Side-chain replacements in a minibinder against a HicB-like antitoxin

The starting design was a helical minibinder of 79 residues, modelled with its first two helices against a bacterial HicB-like antitoxin domain protein. All structures and binding effects described here were computed, and none was measured.

Target sequence: MKYVIIIHKDSESDYGVTVPDLPGCFSAGSTLDEAIENTREAIECHLEGLLLDGESVPAPLPVEIHQLNPNYLGGTWSTIHLDFNDENFHYLISTS

Starting binder sequence: MPRGELKRIFRYTASYIRMVKSKEILKHILRIAISQQAPFNENPIAQQLKRVLKQLIENPTDENMAAAARRMEELADQL

The predicted pose of the binder on its target:
């Protein structure tokens, strides 16, 4: 599975990352590689929290919809790929 | 009603405020967090959160960051 991410860099060296399809999912890092890996972990934690709370994983919107949001101006768009199998986990939560 | 989404936004944003080093990045993320609450604008607790975040954007001292994170966790517990 994959998620669109937005990467913001401050005037020095720190990175901030937002996952538009997962509200509240934010990450940061001192290098780009660190920020990307921290984002992967944040997404996995967010998805696990959803499933433990008995909620479904939100369907991703097309990136073009997110790109209309002016709050994302100045960021660099990318994608992050995960091995998280939400279909099987979601099924188990739904039947409990 | 998906109150869980709003509670997660509150708690995750509070954790982010406690972790972030760059105040420039903080301001960007807080504006995004405010925009993510738009579907919940009718909720009075979400309106209180929005005020907390807007006040922090205006004066992001370390003391104010810690206070905002505590307040957001308190508000999340009311959901």
């Amino acid at each position: 599975m994959k998620y669109v991410i937005i990467i913001h860099k401050d005037s020095e060296s720190d990175y901030g990352v937002t996952v538009p399809d997962l509200p509240g999912c934010f990450s940061a890092g001192s290098t780009l590689d660190e920020a990307i890996e921290n984002t992967r972990e944040a997404i996995e934690c967010h998805l696990e929290g959803l499933l433990l709370d008995g909620e479904s994983v939100p369907a991703p919107l097309p990136v073009e919809i997110h790109q209309l949001n002016p709050n994302y101006l100045g960021g660099t768009w990318s994608t992050i790929h995960l091995d998280f199998n939400d279909e099987n986990f979601h099924y188990l939560i739904s039947t409990s | 009603m998906p109150r869980g989404e709003l509670k997660r936004i509150f708690r995750y944003t509070a954790s982010y405020i406690r972790m972030v080093k760059s105040k420039e990045i903080l301001k960007h993320i807080l504006r995004i967090a405010i925009s993510q609450q738009a579907p919940f604008n009718e909720n009075p607790i979400a309106q209180q959160l929005k005020r907390v975040l807007k006040q922090l954007i205006e004066n992001p001292t370390d003391e104010n960051m810690a206070a905002a994170a505590r307040r957001m966790e308190e508000l999340a517990d009311q959901l």

Binder helix 1 lay across the target's Pro23 to Ser27, while helix 2 ran from the target's Asp10 loop over its strands toward Tyr72. Each step altered the best binder so far, called the template.

Effect on predicted affinity, Glu24Gly: detrimental. In helix 2, the glutamate had rested against target Asp10 and hydrogen-bonded to the backbone of target Ser11. Glycine lacks that side chain and tends to loosen helices, but the variant could not be placed reliably, so the cause remained uncertain.

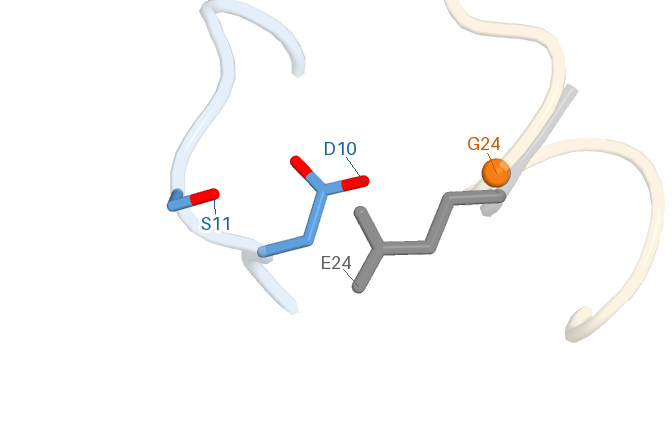
Glu24Gly beside target Asp10 and Ser11, with the old side chain gray, the new residue orange and target residues blue. Dashes in these pictures mark polar contacts in a single prediction; the text follows the consensus of the predictions, so the two can differ.

On the matter of Ser22Glu, predicted binding suffered greatly. This serine, in the loop before helix 2, had hydrogen-bonded to target Asp10. No trustworthy arrangement emerged for glutamate, whose length and negative charge plausibly made it a poor neighbour for that acidic target loop.

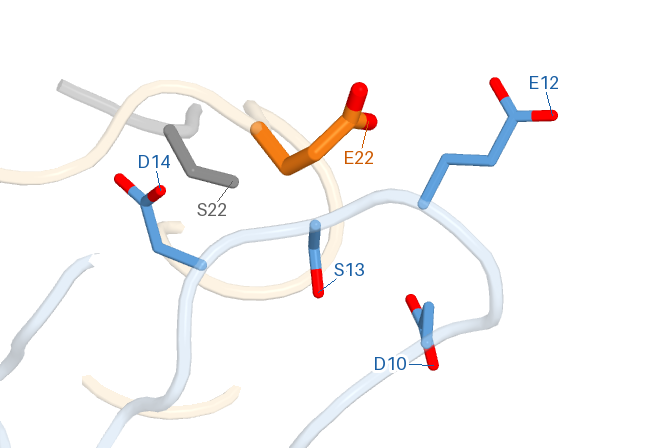
Ser22Glu with target Asp10, Glu12, Ser13 and Asp14.

There was reason to expect that Asp77Glu made binding neither stronger nor weaker. Neither side chain at this helix 4 position kept in contact with the target, and the starting design remained the template.

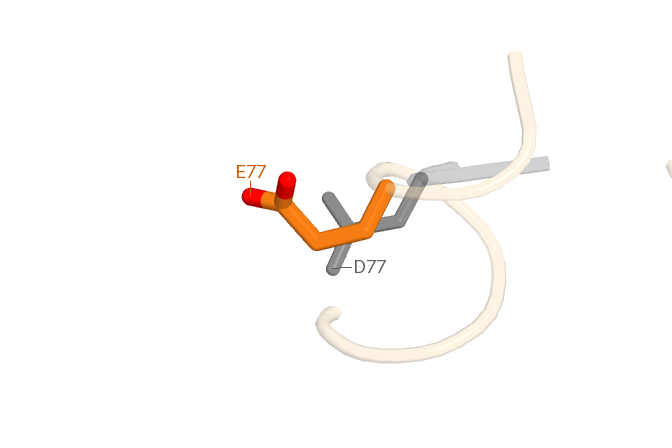
Asp77Glu, with no target residue near enough to draw.

Let's talk about His28Ile. It was predicted to help binding. The helix 2 histidine had only grazed target His8, whereas isoleucine settled against it, suggesting that a branched hydrocarbon covered the target's ring better. This variant became the template.

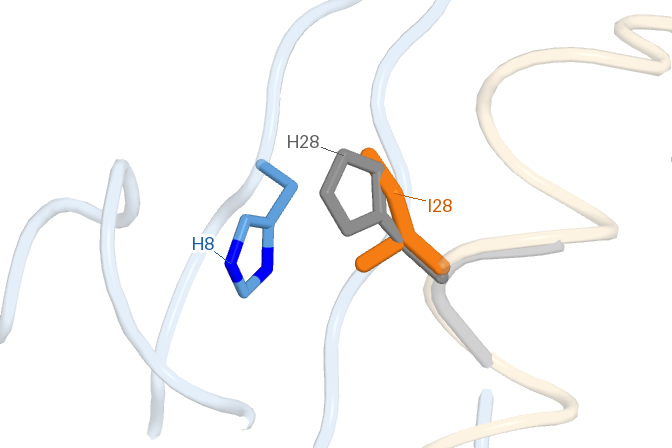
His28Ile beside target His8.

Effect on expected affinity, Ile28Gln: detrimental. Glutamine still lay against target His8, but binder Glu24 lost its hydrogen bonds to target Ser11. Contact alone seemed insufficient here without a nonpolar side chain, and isoleucine stayed.

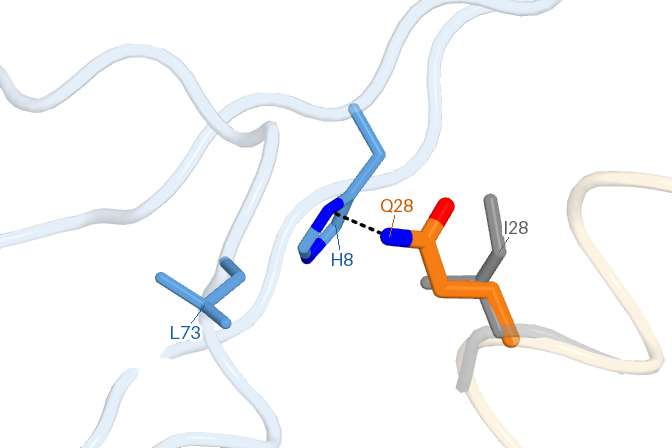
Ile28Gln with target His8 and Leu73.

On the matter of Tyr16Phe, modelled binding improved greatly. Either ring reached from helix 1 to target Phe26 and Ser27, but with phenylalanine, binder Ile25 also met target Asp14 and Gly16. Burying a hydroxyl without a partner is costly, so removing it may have allowed a closer fit. The replacement joined the template.

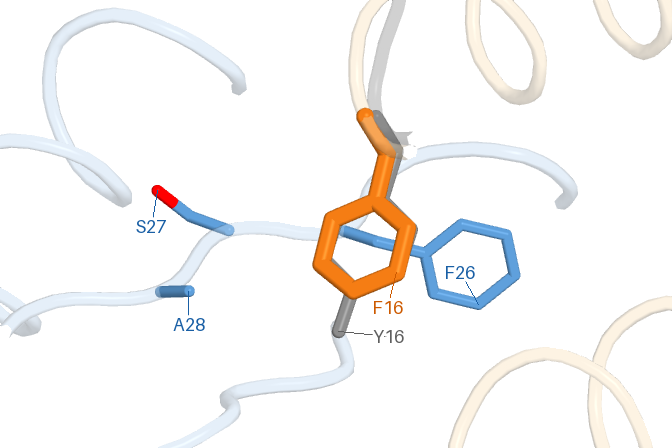
Tyr16Phe with target Phe26, Ser27 and Ala28.

There was reason to expect that Arg8His made binding weaker. The helix 1 arginine had formed salt bridges with target Asp53 and Glu55; histidine, shorter and mostly uncharged, merely brushed target Gly49. Contacts elsewhere were both gained and lost, but the missing charge pairing offered the simplest explanation. Arginine stayed.

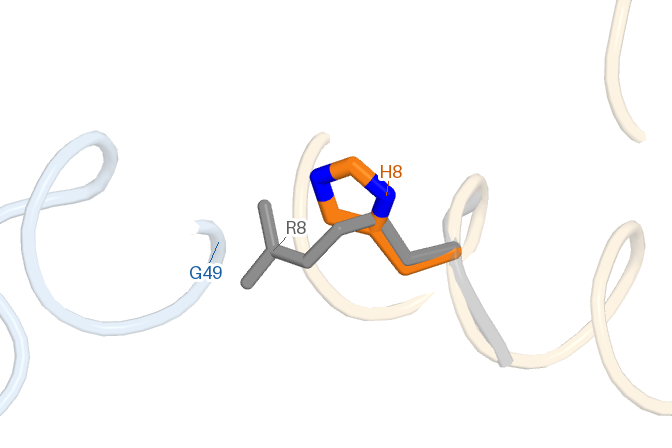
Arg8His near target Gly49, with the old binder laid onto the new pose.

Let's talk about Tyr12Thr/Ile29Tyr. The pair was predicted to hurt binding and was not kept. In helix 1, threonine traded tyrosine's contact with target His46 for a hydrogen bond to the backbone of target Gly24. In helix 2, the new tyrosine still touched target Phe26 and added hydrogen bonds to the target's His8 and Gly16 and Val17 backbone. However, binder Glu24 lost its bonds to target Ser11. The added contacts may have come at the expense of overall fit, though neither replacement could be blamed alone.

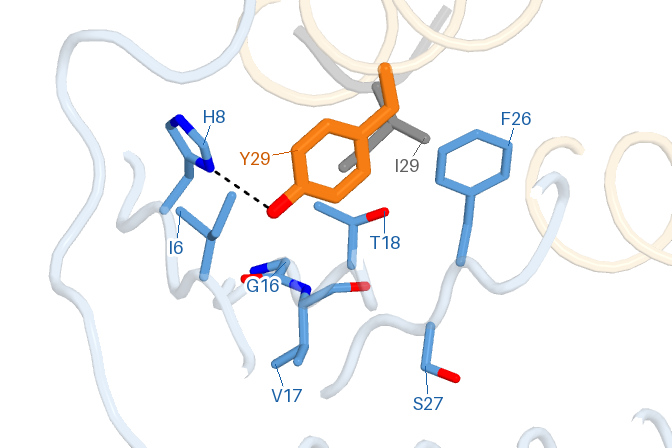
Ile29Tyr among target His8, Gly16, Val17, Thr18 and Phe26.

Effect on computed affinity, Ile25His: strongly detrimental. This helix 2 isoleucine had nestled between the target's His8 to Asp10 and Asp14 to Gly16 stretches. A flat, polar ring probably fitted that space poorly, although the model was too uncertain to show how. The template was unchanged.

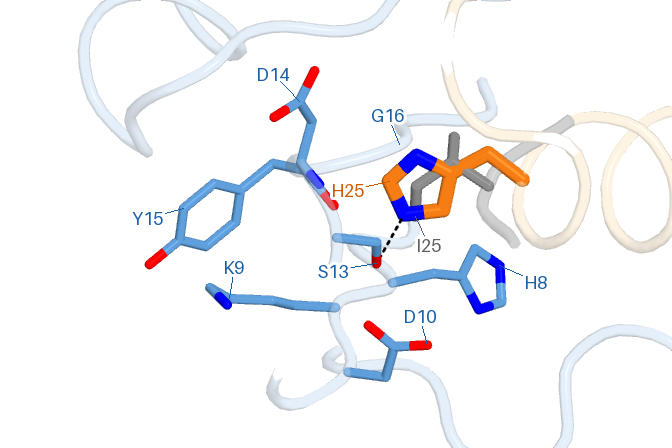
Ile25His among target His8, Lys9, Asp10, Asp14, Tyr15 and Gly16.

On the matter of Tyr12Gly, predicted binding improved greatly. Tyrosine had leaned on target His46, while glycine scarcely reached target Gly24 and Phe26. The gains appeared elsewhere along helix 1, where binder Glu5, Arg8 and Phe16 now met target Pro23, His46 and Ala28, respectively. The bulky ring had perhaps held the helix away. Threonine had also been smaller, but its branched side chain or the accompanying Ile29Tyr could have prevented a benefit. Glycine entered the template.

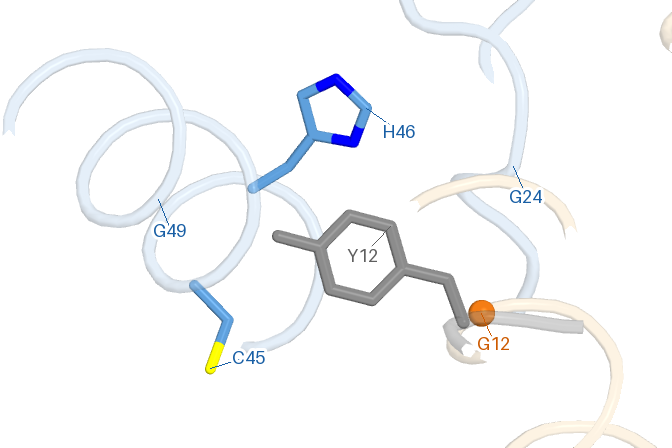
Tyr12Gly with target Gly24, Cys45, His46 and Gly49.

There was reason to expect that Ser22Tyr made binding much weaker. Tyrosine lay against target Ser13 and Asp14 but gave up the hydrogen bond to target Asp10, and binder Val20, Glu24 and Ile25 all lost contacts. Together with Ser22Glu, this step suggested that the loop needed a small hydrogen-bond donor. Serine stayed.

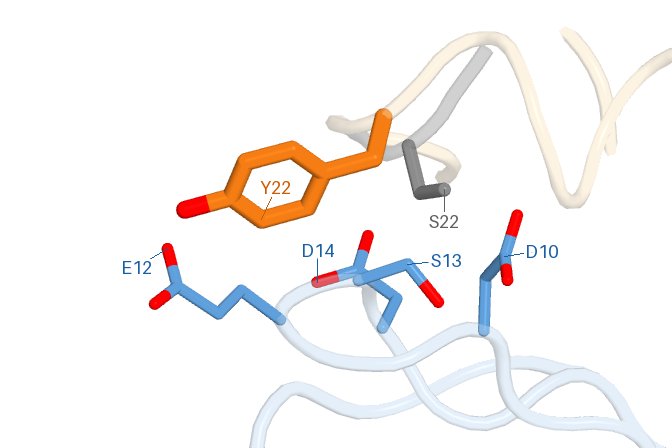
Ser22Tyr with target Asp10, Glu12, Ser13 and Asp14.

Let's talk about Val20Phe. It was predicted to hurt binding badly and was dropped. The loop valine had touched target Ala28; phenylalanine also reached target Asp14 and Tyr15, but binder Glu24 lost its hydrogen bond to the backbone of target Ser11. The larger ring may have displaced the loop and the start of helix 2.

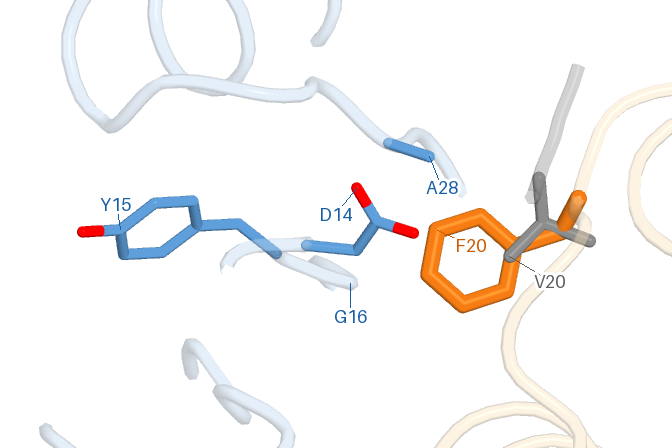
Val20Phe with target Asp14, Tyr15, Gly16 and Ala28.

Effect on predicted affinity, Glu5Asp/Ile25Met: detrimental. In helix 1, glutamate had rested on target Pro23, whereas aspartate sat near the like charge of target Glu55. Methionine kept most of isoleucine's neighbours but lost target Asp14, and binder Val20 left target Ala28. Repulsion, looser packing or both could have been responsible, and neither replacement was retained.

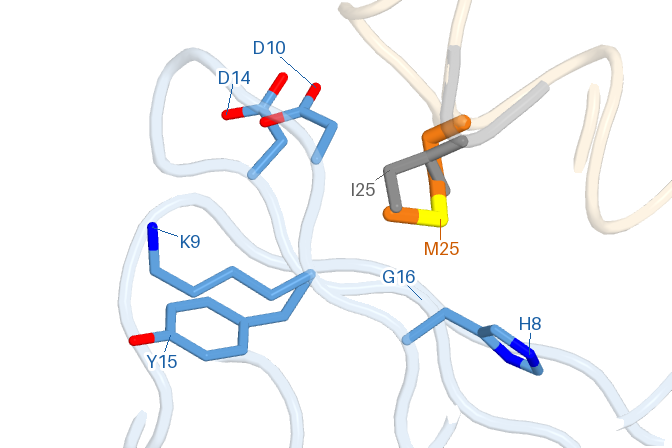
Ile25Met among target His8, Lys9, Asp10, Asp14, Tyr15 and Gly16.

On the matter of Met1Ser/Leu49Ala, modelled binding improved. The N-terminal methionine had made no lasting contact, while serine hydrogen-bonded to target Glu55 through its backbone and side chain. Binder position 49, in helix 3, had no stable contact either way. The new bonds were a plausible cause, but this step could not exclude an indirect effect of alanine. Both replacements joined the template.

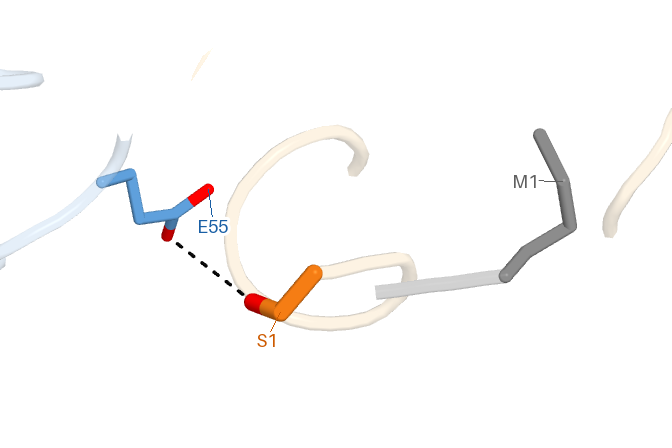
Met1Ser beside target Glu55, with the old binder laid onto the new pose.

There was reason to expect that Ile28Val left binding about as strong as before. Valine preserved the contact with target His8, consistent with a preference for branched, nonpolar side chains over histidine or glutamine. The template kept isoleucine.

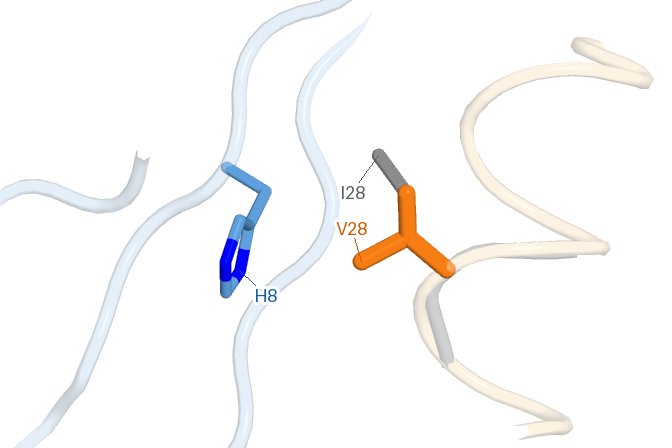
Ile28Val beside target His8.

Let's talk about Arg8Lys. It made little difference to predicted binding. Lysine still lay along target His46 and Leu50 and paired with target Asp53, though no longer with target Glu55. A long, positively charged side chain appeared sufficient, and arginine remained in the template.

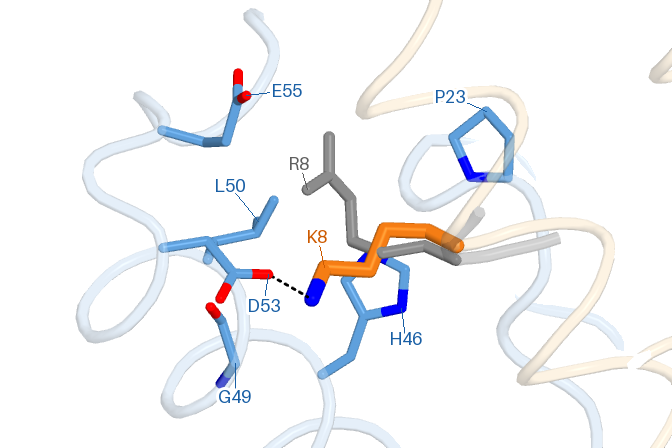
Arg8Lys with target His46, Leu50, Asp53 and Glu55.

Effect on affinity, Gln36Glu: essentially none expected. Like glutamine, the helix 2 glutamate was modelled against target Pro23 and Phe26, hydrogen-bonded to the backbone of target Gly24. Shape and an accepting oxygen seemed to matter more than charge. Glutamine stayed.

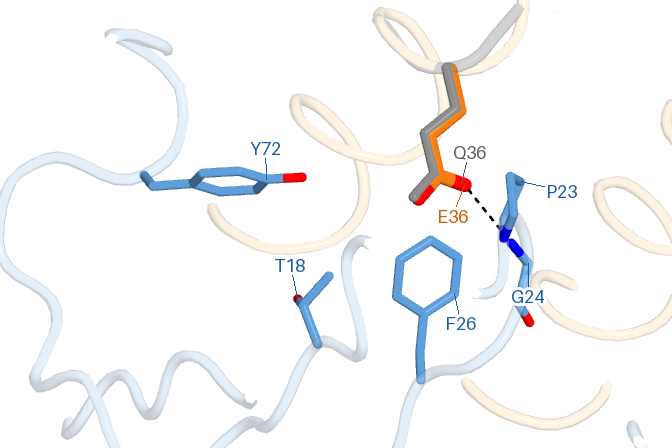
Gln36Glu with target Thr18, Pro23, Gly24, Phe26 and Tyr72.

The best design overall carried Met1Ser/Tyr12Gly/Tyr16Phe/His28Ile/Leu49Ala. It was predicted to bind far better than the start, and its interface was modelled with confidence.

Final binder sequence: SPRGELKRIFRGTASFIRMVKSKEILKIILRIAISQQAPFNENPIAQQAKRVLKQLIENPTDENMAAAARRMEELADQL

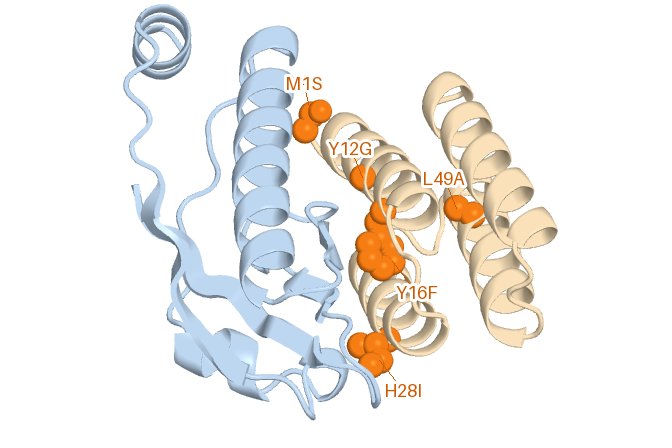
The final complex, with the target pale blue, the binder pale orange and side chains that differ from the start as orange spheres.

Against this target, the predictions favored a close-fitting nonpolar centre: binder Phe16 on target Phe26 and Ser27, binder Ile25 between the target's His8 and Gly16 strands, and isoleucine or valine at binder position 28 against target His8. Glycine at binder position 12 apparently let helix 1 settle. Around that centre they favored arginine or lysine at binder position 8 for target Asp53, and binder Ser22 and Glu24 for hydrogen bonds to target Asp10 and Ser11. Binder position 36 accepted glutamine or glutamate, while binder Ser1, facing target Glu55, was supported only as part of a pair.

The binder changes to avoid, by these predictions, were bulky side chains at positions 12, 20 and 22, added polarity at 16, 25 and 28, and loss of the long charged side chains at 8 and 24. A residue that left its neighbours room to fit often fared better than one that touched more of the target itself.